Reading a nanobody interface, edit by edit

The starting design is a 119-residue nanobody that sits against a mostly helical surface of its target, a ribbon-helix-helix domain-containing protein from Pseudomonadota. All structures and outcomes here are model predictions, and none comes from an experiment.

Target sequence: MCYVFAGQSPESYDFISRSVRLGGHSTSVRLEAKFWTIIDDIAEKQHMTTGQFLSLLYDEATELHGEVSNFASLLRCSCVMYLSQPADVINTAKHQLRVQAH

Starting design: EVQLVESGGGLVQPGGSLRLSCAASGFLVILTTLSWVRQAPGKGLEWVATIGVNPSNKDYVDSVKGRFTISRDNAKKSLYLQMNSLRAEDTAVYYCAKYDVQLKVFDSRGQGTLVTVSS

Predicted structure:
Amino acid sequence: MCYVFAGQSPESYDFISRSVRLGGHSTSVRLEAKFWTIIDDIAEKQHMTTGQFLSLLYDEATELHGEVSNFASLLRCSCVMYLSQPADVINTAKHQLRVQAH
Amino acid sequence: EVQLVESGGGLVQPGGSLRLSCAASGFLVILTTLSWVRQAPGKGLEWVATIGVNPSNKDYVDSVKGRFTISRDNAKKSLYLQMNSLRAEDTAVYYCAKYDVQLKVFDSRGQGTLVTVSS
Repeated sequence: MCYVFAGQSPESYDFISRSVRLGGHSTSVRLEAKFWTIIDDIAEKQHMTTGQFLSLLYDEATELHGEVSNFASLLRCSCVMYLSQPADVINTAKHQLRVQAH
Repeated sequence: EVQLVESGGGLVQPGGSLRLSCAASGFLVILTTLSWVRQAPGKGLEWVATIGVNPSNKDYVDSVKGRFTISRDNAKKSLYLQMNSLRAEDTAVYYCAKYDVQLKVFDSRGQGTLVTVSS
């Protein structure tokens, strides 16, 4: 187990900066390369570009909290949330309603 | 403030169609599993359909499979239910609901939209 983690290519966690449009402004977002891979996958599965996904997430977070002081941190946490969702989330949601019928 | 606002309900004849919409705000909609649930008169809540963060991850209660289609438009923060080949037993108040994966509960729903299927 430990050798698998330590054996990762250093390029997978090298920082990469991308210019993105957030709240109507161009800004630079710096993340480890592996997080960009996950973000690109999320956007593709949502049928949008990575830029569109980032802009929508930023807008939603701003609407919720009034401001976003650390967007890179929000993105990393969002990636962890996305990867942590159980494979059977649909079945869990379905069965939860049957219990709540009381 | 979490808000879920359903619309598109109405009176329709058996065999007809309706498209329900849900406008969502006050949470990270793009990262949230969303569902339609319904309540027929005098009955408890019934799960109808769920769509995941990946829109290809979706499923339906058996009684509506092949007739209903759940979809989402994250740019508009909206959830949809296309209901075709409607039957009298589909008569219910339909709710848009947010599922909290961490707590494993439906923690919010809207006021609902009434669908009546009647001759």

Numbering runs sequentially along each chain and follows no antibody scheme. The binder's first recognition loop, CDR1, lies against target Phe53, Leu57 and Glu60. CDR2 meets target Lys45, Gln46, Tyr82 and Ile90, while CDR3 follows the target from Pro86 to Leu97. The framework also takes part, with binder Trp47 against target Lys94 and Leu97.

Each round edits the incumbent, the best design so far, and is compared with it. Edited residues always belong to the binder.

1. What does Leu28→His + Phe106→Ile do? Result: The pair is predicted to impair binding and is dropped. In CDR1, His28 gains a hydrogen bond to target Glu60 and trades contact with target Leu57 for Leu64. In CDR3, Ile106 keeps target Leu97 but loses Ala93. Either loss of nonpolar contact could matter, and this round cannot separate them.

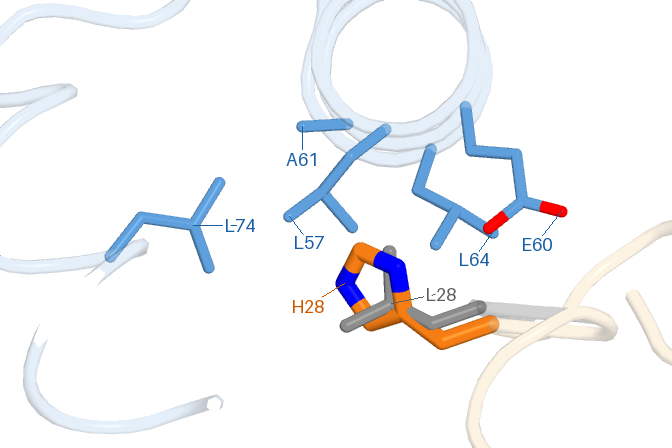
Leu28→His near target Leu57, Glu60 and Leu64, with the old side chain gray, the new one orange and target residues blue. Dashes in these pictures mark polar contacts in a single prediction; only those that persist from model to model count as bonds in the text.

2. How does Leu28→Phe fare? Result: It ranks about the same, so the incumbent stays. The ring keeps leucine's contacts with target Leu57, Glu60 and Ala61 and also reaches Leu64. This patch seems to have room for a larger hydrophobic group without rewarding it.

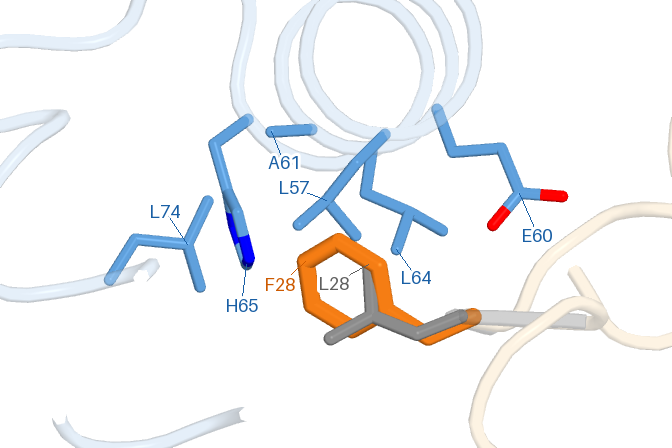
Leu28→Phe beside target Leu57, Glu60, Ala61 and Leu64.

3. What follows from Val53→Lys in CDR2? Result: Predicted binding is far weaker, and valine stays. Val53 rests against target Tyr82 while its backbone hydrogen-bonds to target Gln46. With lysine, the binder cannot be placed reliably, so there are no new contacts to read. A long, charged chain may be hard to accommodate where a compact, nonpolar one sits.

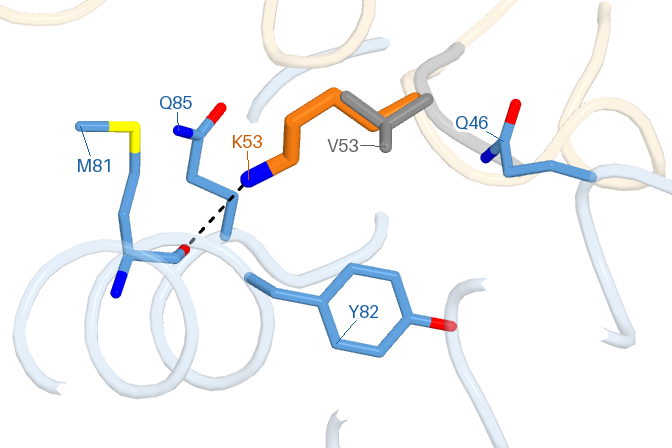
Val53→Lys with target Gln46, Met81, Tyr82 and Gln85.

4. What about Ile30→His in CDR1? Result: It comes out far behind in the prediction and is discarded. Ile30 nestles among target Met48, Phe53 and Leu56, with backbone hydrogen bonds to target Gln46 and Glu60. The histidine variant yields no trustworthy arrangement of the complex. A flat, polar ring plausibly suits this greasy patch poorly.

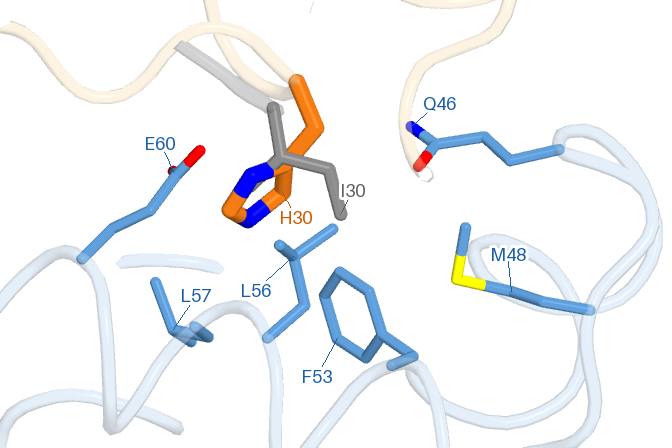
Ile30→His among target Gln46, Met48, Phe53, Leu56 and Glu60.

5. Does Asn57→Val in CDR2 change anything? Result: Predicted binding is essentially unchanged, and the edit is not kept. Both side chains lie against target Ile90. Valine might look the more natural partner for an isoleucine, but removing the polar amide brings no clear gain.

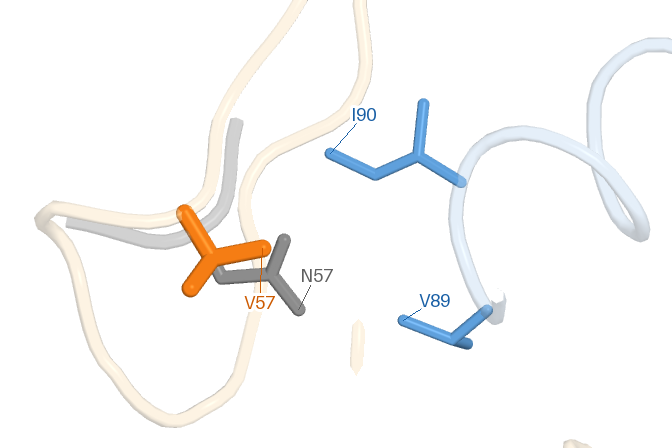
Asn57→Val next to target Val89 and Ile90.

6. Where does Leu28→Ile rank? Result: It is about level with the incumbent, which stays. Moving the branch point preserves contact with target Glu60 and Ala61 and exchanges Leu57 for Leu64. As in round 2, the site appears to accept another hydrophobic shape.

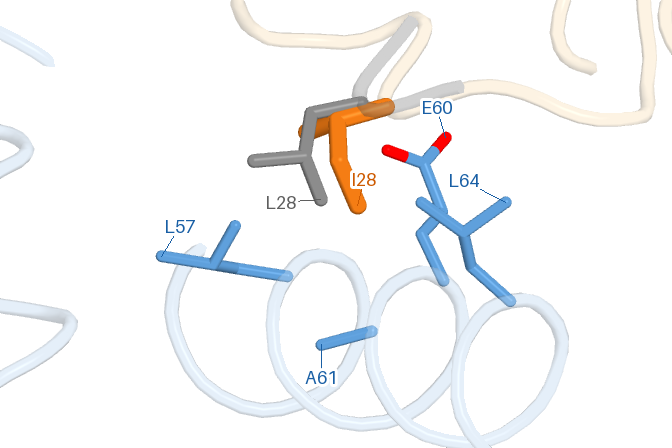
Leu28→Ile with target Leu57, Glu60, Ala61 and Leu64.

7. What is the effect of Gly26→Asn in CDR1? Result: The prediction hardly moves, and glycine remains. Either residue only grazes target Leu64, so the added amide probably has little to work with at this edge of the interface.

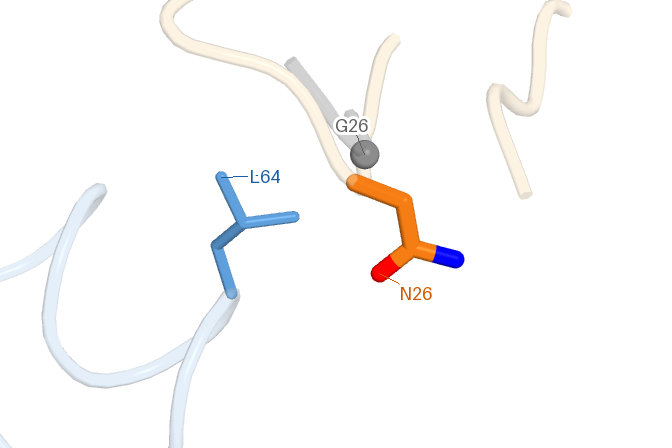
Gly26→Asn and target Leu64.

8. How does Phe106→Tyr compare? Result: It is predicted to improve binding and becomes the incumbent. The ring keeps target Ala93 and Leu97 and adds target Gln96 and Val99, while the new hydroxyl hydrogen-bonds to the backbone of Ala93. That bond is a plausible source of the gain, since it adds a polar anchor without giving up the ring. Other contacts shift too: binder Val37 and Leu45 lose target Leu97, and binder Tyr99 gains a hydrogen bond to target Thr92.

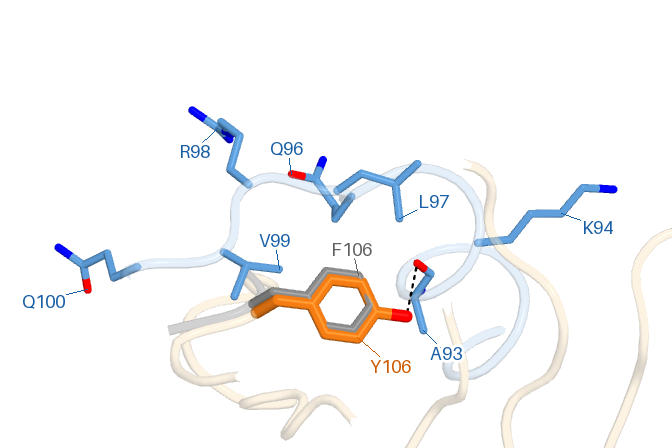
Phe106→Tyr alongside target Ala93, Gln96, Leu97 and Val99.

9. What happens with Tyr99→Phe in CDR3? Result: Predicted binding is stronger, and the edit is carried forward with Tyr106. Tyr99 touches target Val89, Thr92 and Ala93 and hydrogen-bonds to Thr92. Phe99 gives up that bond and lies against target Thr92, Ala93 and Gln96. A hydroxyl must shed water to enter an interface, and here its bond may not repay that cost.

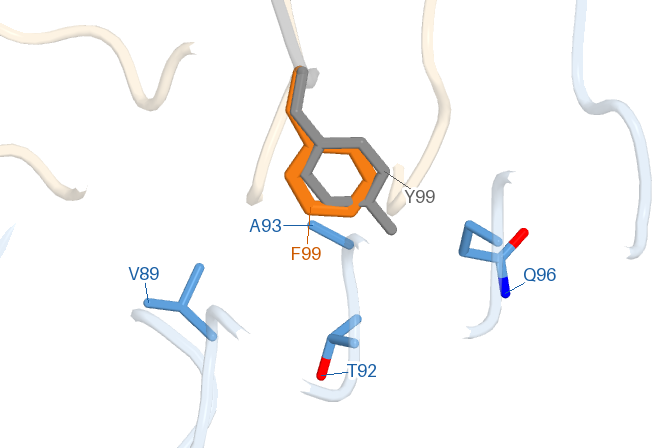
Tyr99→Phe with target Val89, Thr92, Ala93 and Gln96.

10. What does Leu28→Met do? Result: The variant ranks worse, so leucine stays. In this background both residues reach target Leu57, Glu60, Ala61 and Leu64, so their own contacts do not explain the drop. Nearby, binder Leu31 loses target Phe53. Methionine's greater flexibility may be a cost that leucine, isoleucine and phenylalanine avoid.

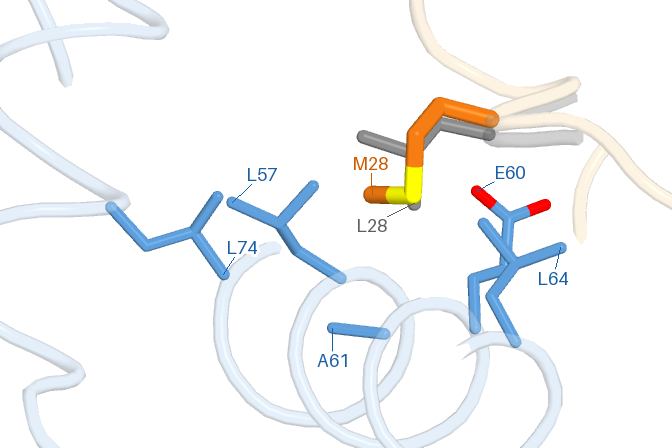
Leu28→Met beside target Leu57, Glu60, Ala61 and Leu64.

11. How does Asn54→Trp in CDR2 fare? Result: It ranks about the same and is not adopted. Tryptophan keeps the contact with target Lys45 and adds Tyr82. Meanwhile CDR1 loses contacts with target Leu57 and Phe53, along with the backbone hydrogen bond from binder Ile30 to target Gln46. Gains in one loop may be offset by losses in another.

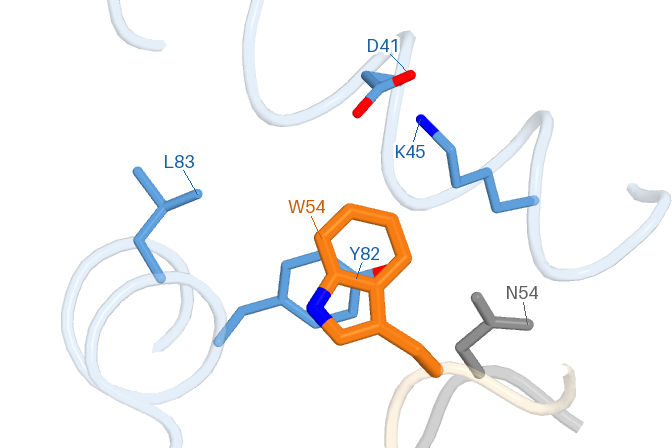
Asn54→Trp near target Lys45 and Tyr82.

12. What comes of Val101→Met in CDR3? Result: The edit is predicted to impair binding and is set aside. Both residues touch target Gln85 and Val89, so the contacts offer no clear explanation. The longer chain may bring bulk and flexibility without finding a new partner.

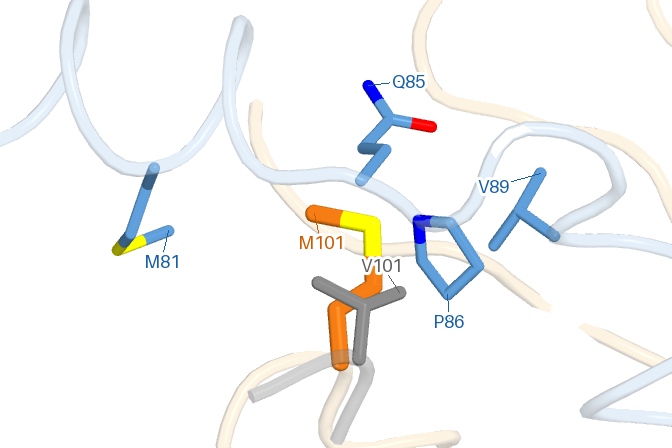
Val101→Met with target Met81, Gln85, Pro86 and Val89.

13. What about Lys104→Glu + Val105→Glu in CDR3? Result: Predicted binding is much the same, and the incumbent stands. Glu104 keeps lysine's contact with target Thr92 and adds Pro86. Val105 has no consistent partner, and Glu105 only brushes target Gln96. Tolerance of such a large shift in charge suggests that these side chains remain largely in water.

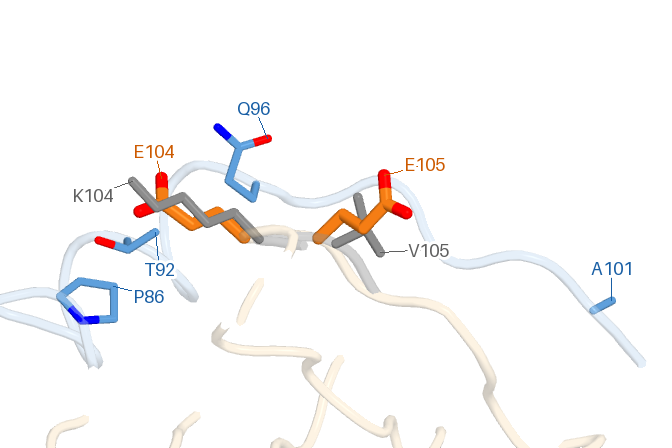
Lys104→Glu + Val105→Glu near target Pro86, Thr92 and Gln96.

14. Where does Tyr106→Phe rank with Phe99 in place? Result: It comes out behind in the prediction, so tyrosine is retained. Phenylalanine still touches target Ala93, Gln96 and Leu97 but cannot hydrogen-bond to the Ala93 backbone. Because the ring keeps its partners, this comparison supports the hydroxyl as the useful feature in round 8.

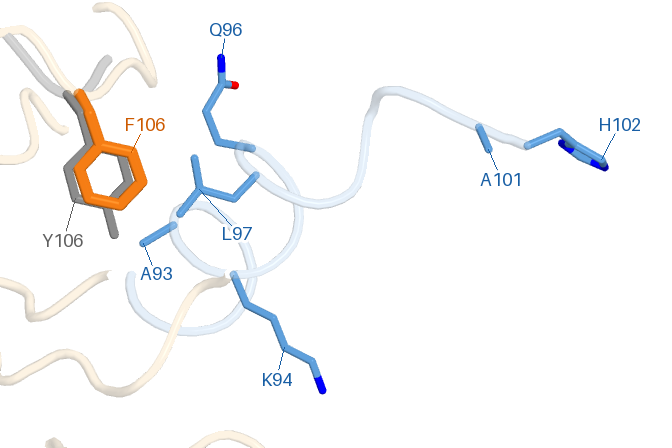
Tyr106→Phe alongside target Ala93, Gln96 and Leu97.

15. What follows from Phe27→Trp + Val53→Tyr? Result: The pair ranks far worse and is dropped. In CDR1, Trp27 settles against target Leu64, which Phe27 only skims. Tyr53 leaves target Tyr82 for Met81 and Gln85, and its backbone hydrogen bond moves from target Gln46 to Gln85. Binder Ile30 also loses its bond to Gln46, and binder Leu28 loses target Glu60 and Ala61. The added bulk may displace both loops. Round 3 casts suspicion on position 53, but neither edit is tested alone.

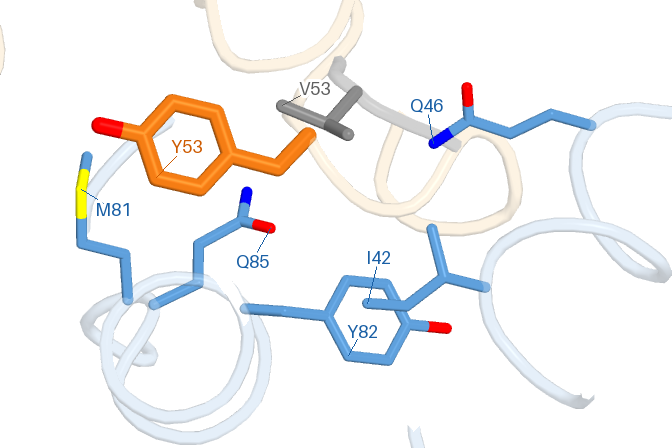
Val53→Tyr among target Gln46, Met81, Tyr82 and Gln85.

16. How does Ile30→Met compare? Result: Predicted binding is weaker, and isoleucine stays. Methionine still meets target Phe53, Leu56 and Leu57, but it loses contact with target Met48 and Glu60, as well as the backbone hydrogen bonds to target Gln46 and Glu60. Being hydrophobic is apparently not enough. Isoleucine's branched shape may help hold the backbone where those bonds can form.

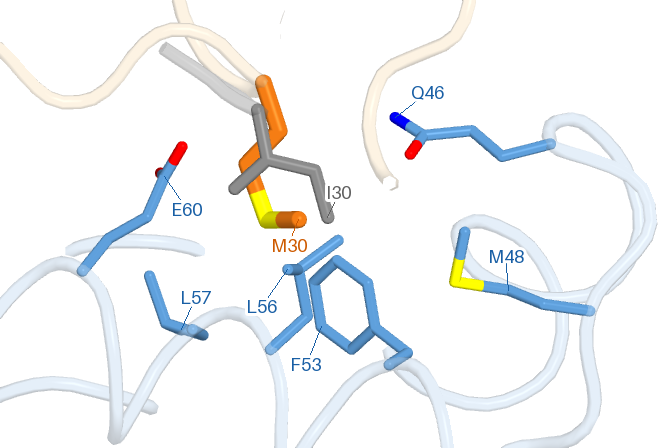
Ile30→Met with target Gln46, Met48, Phe53, Leu56, Leu57 and Glu60.

17. What is the effect of Pro55→Val in CDR2? Result: It comes out ahead in the prediction and joins the incumbent. Valine keeps the contact with target Gln46, adds His47 and forms a backbone-to-backbone hydrogen bond with target Lys45. Proline has no backbone NH and restricts a loop's shape, so replacing it may be what allows this bond. Whether valine in particular is needed is untested.

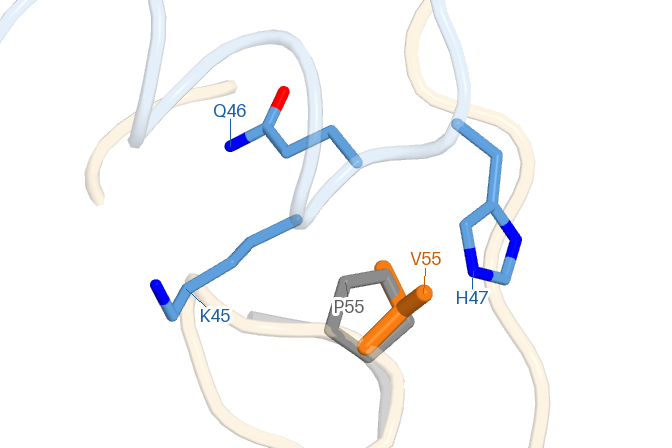
Pro55→Val beside target Lys45, Gln46 and His47.

18. What happens with Asn57→Glu + Val101→Ala? Result: The pair ranks better, and both edits are carried forward. Glu57 lies against target Ile90, as asparagine does, while Ala101 keeps target Gln85 and gives up Val89. Elsewhere, binder Lys104 reaches target Pro86, and binder Tyr106 gains contact with target Gln96 and a backbone hydrogen bond to target Gln100. A smaller residue at 101 may let CDR3 settle differently, which would fit round 12, but the credit cannot be assigned to either edit.

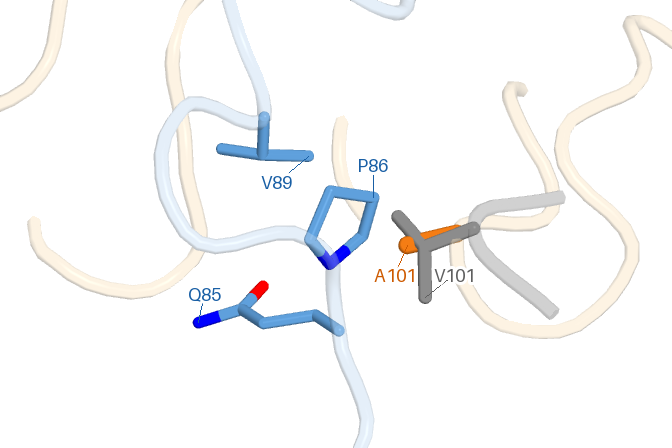
Val101→Ala near target Gln85, Pro86 and Val89.

19. What does Tyr106→Asp do? Result: It is predicted to impair binding, and tyrosine stays. Aspartate holds no lasting contact with the target, giving up the packing against target Ala93, Gln96 and Leu97 and the hydrogen bonds to Ala93 and Gln100. Binder Thr50, Glu57 and Lys104 also lose contacts. A short, charged side chain seems unable to replace either the ring's surface or the hydroxyl's reach.

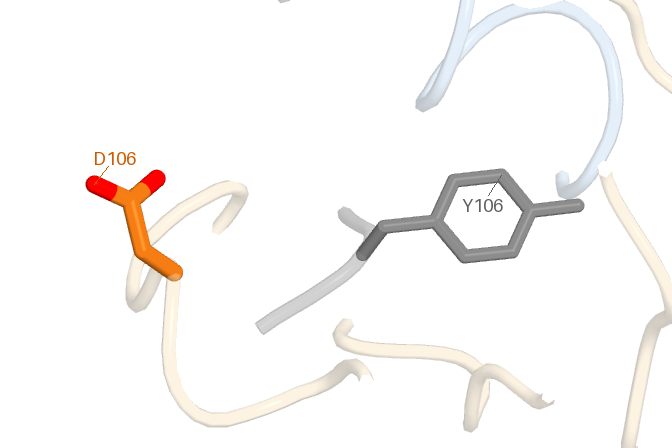
Tyr106→Asp, with the old binder laid onto the new pose and no target residues drawn.

The best design overall is the incumbent from round 18, which carries Pro55→Val + Asn57→Glu + Tyr99→Phe + Val101→Ala + Phe106→Tyr. It ranks far better than the start, and its interface is predicted with confidence.

Final design: EVQLVESGGGLVQPGGSLRLSCAASGFLVILTTLSWVRQAPGKGLEWVATIGVNVSEKDYVDSVKGRFTISRDNAKKSLYLQMNSLRAEDTAVYYCAKFDAQLKVYDSRGQGTLVTVSS

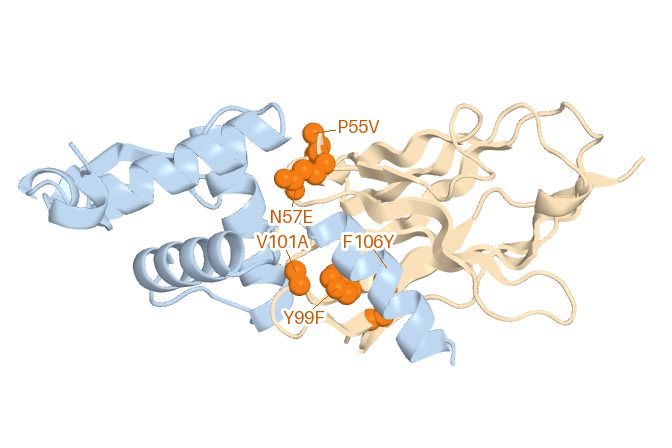
The whole final complex, with the target pale blue, the binder pale orange and side chains that differ from the start as orange spheres.

What does this target want from a binder? In CDR1, the predictions favor isoleucine at 30, set against target Phe53, Leu56 and Leu57 with its backbone bonded to target Gln46 and Glu60. Position 28 takes leucine, isoleucine or phenylalanine about equally well. In CDR2, they favor a compact valine at 53 against target Tyr82, and valine over proline at 55, where the backbone can pair with target Lys45.

In CDR3, the predictions favor two aromatic rings along the target helix from Val89 to Leu97: phenylalanine at 99, and tyrosine at 106 with its hydroxyl reaching the backbone of target Ala93. Alanine at 101 and glutamate at 57 are favored as a pair. Binder positions 26, 54, 104 and 105 appear indifferent to the edits tried.

The predictions argue against methionine at 28, 30 or 101, histidine at 30, lysine at 53, tryptophan at 27 combined with tyrosine at 53, and losing either the hydroxyl or the ring at 106.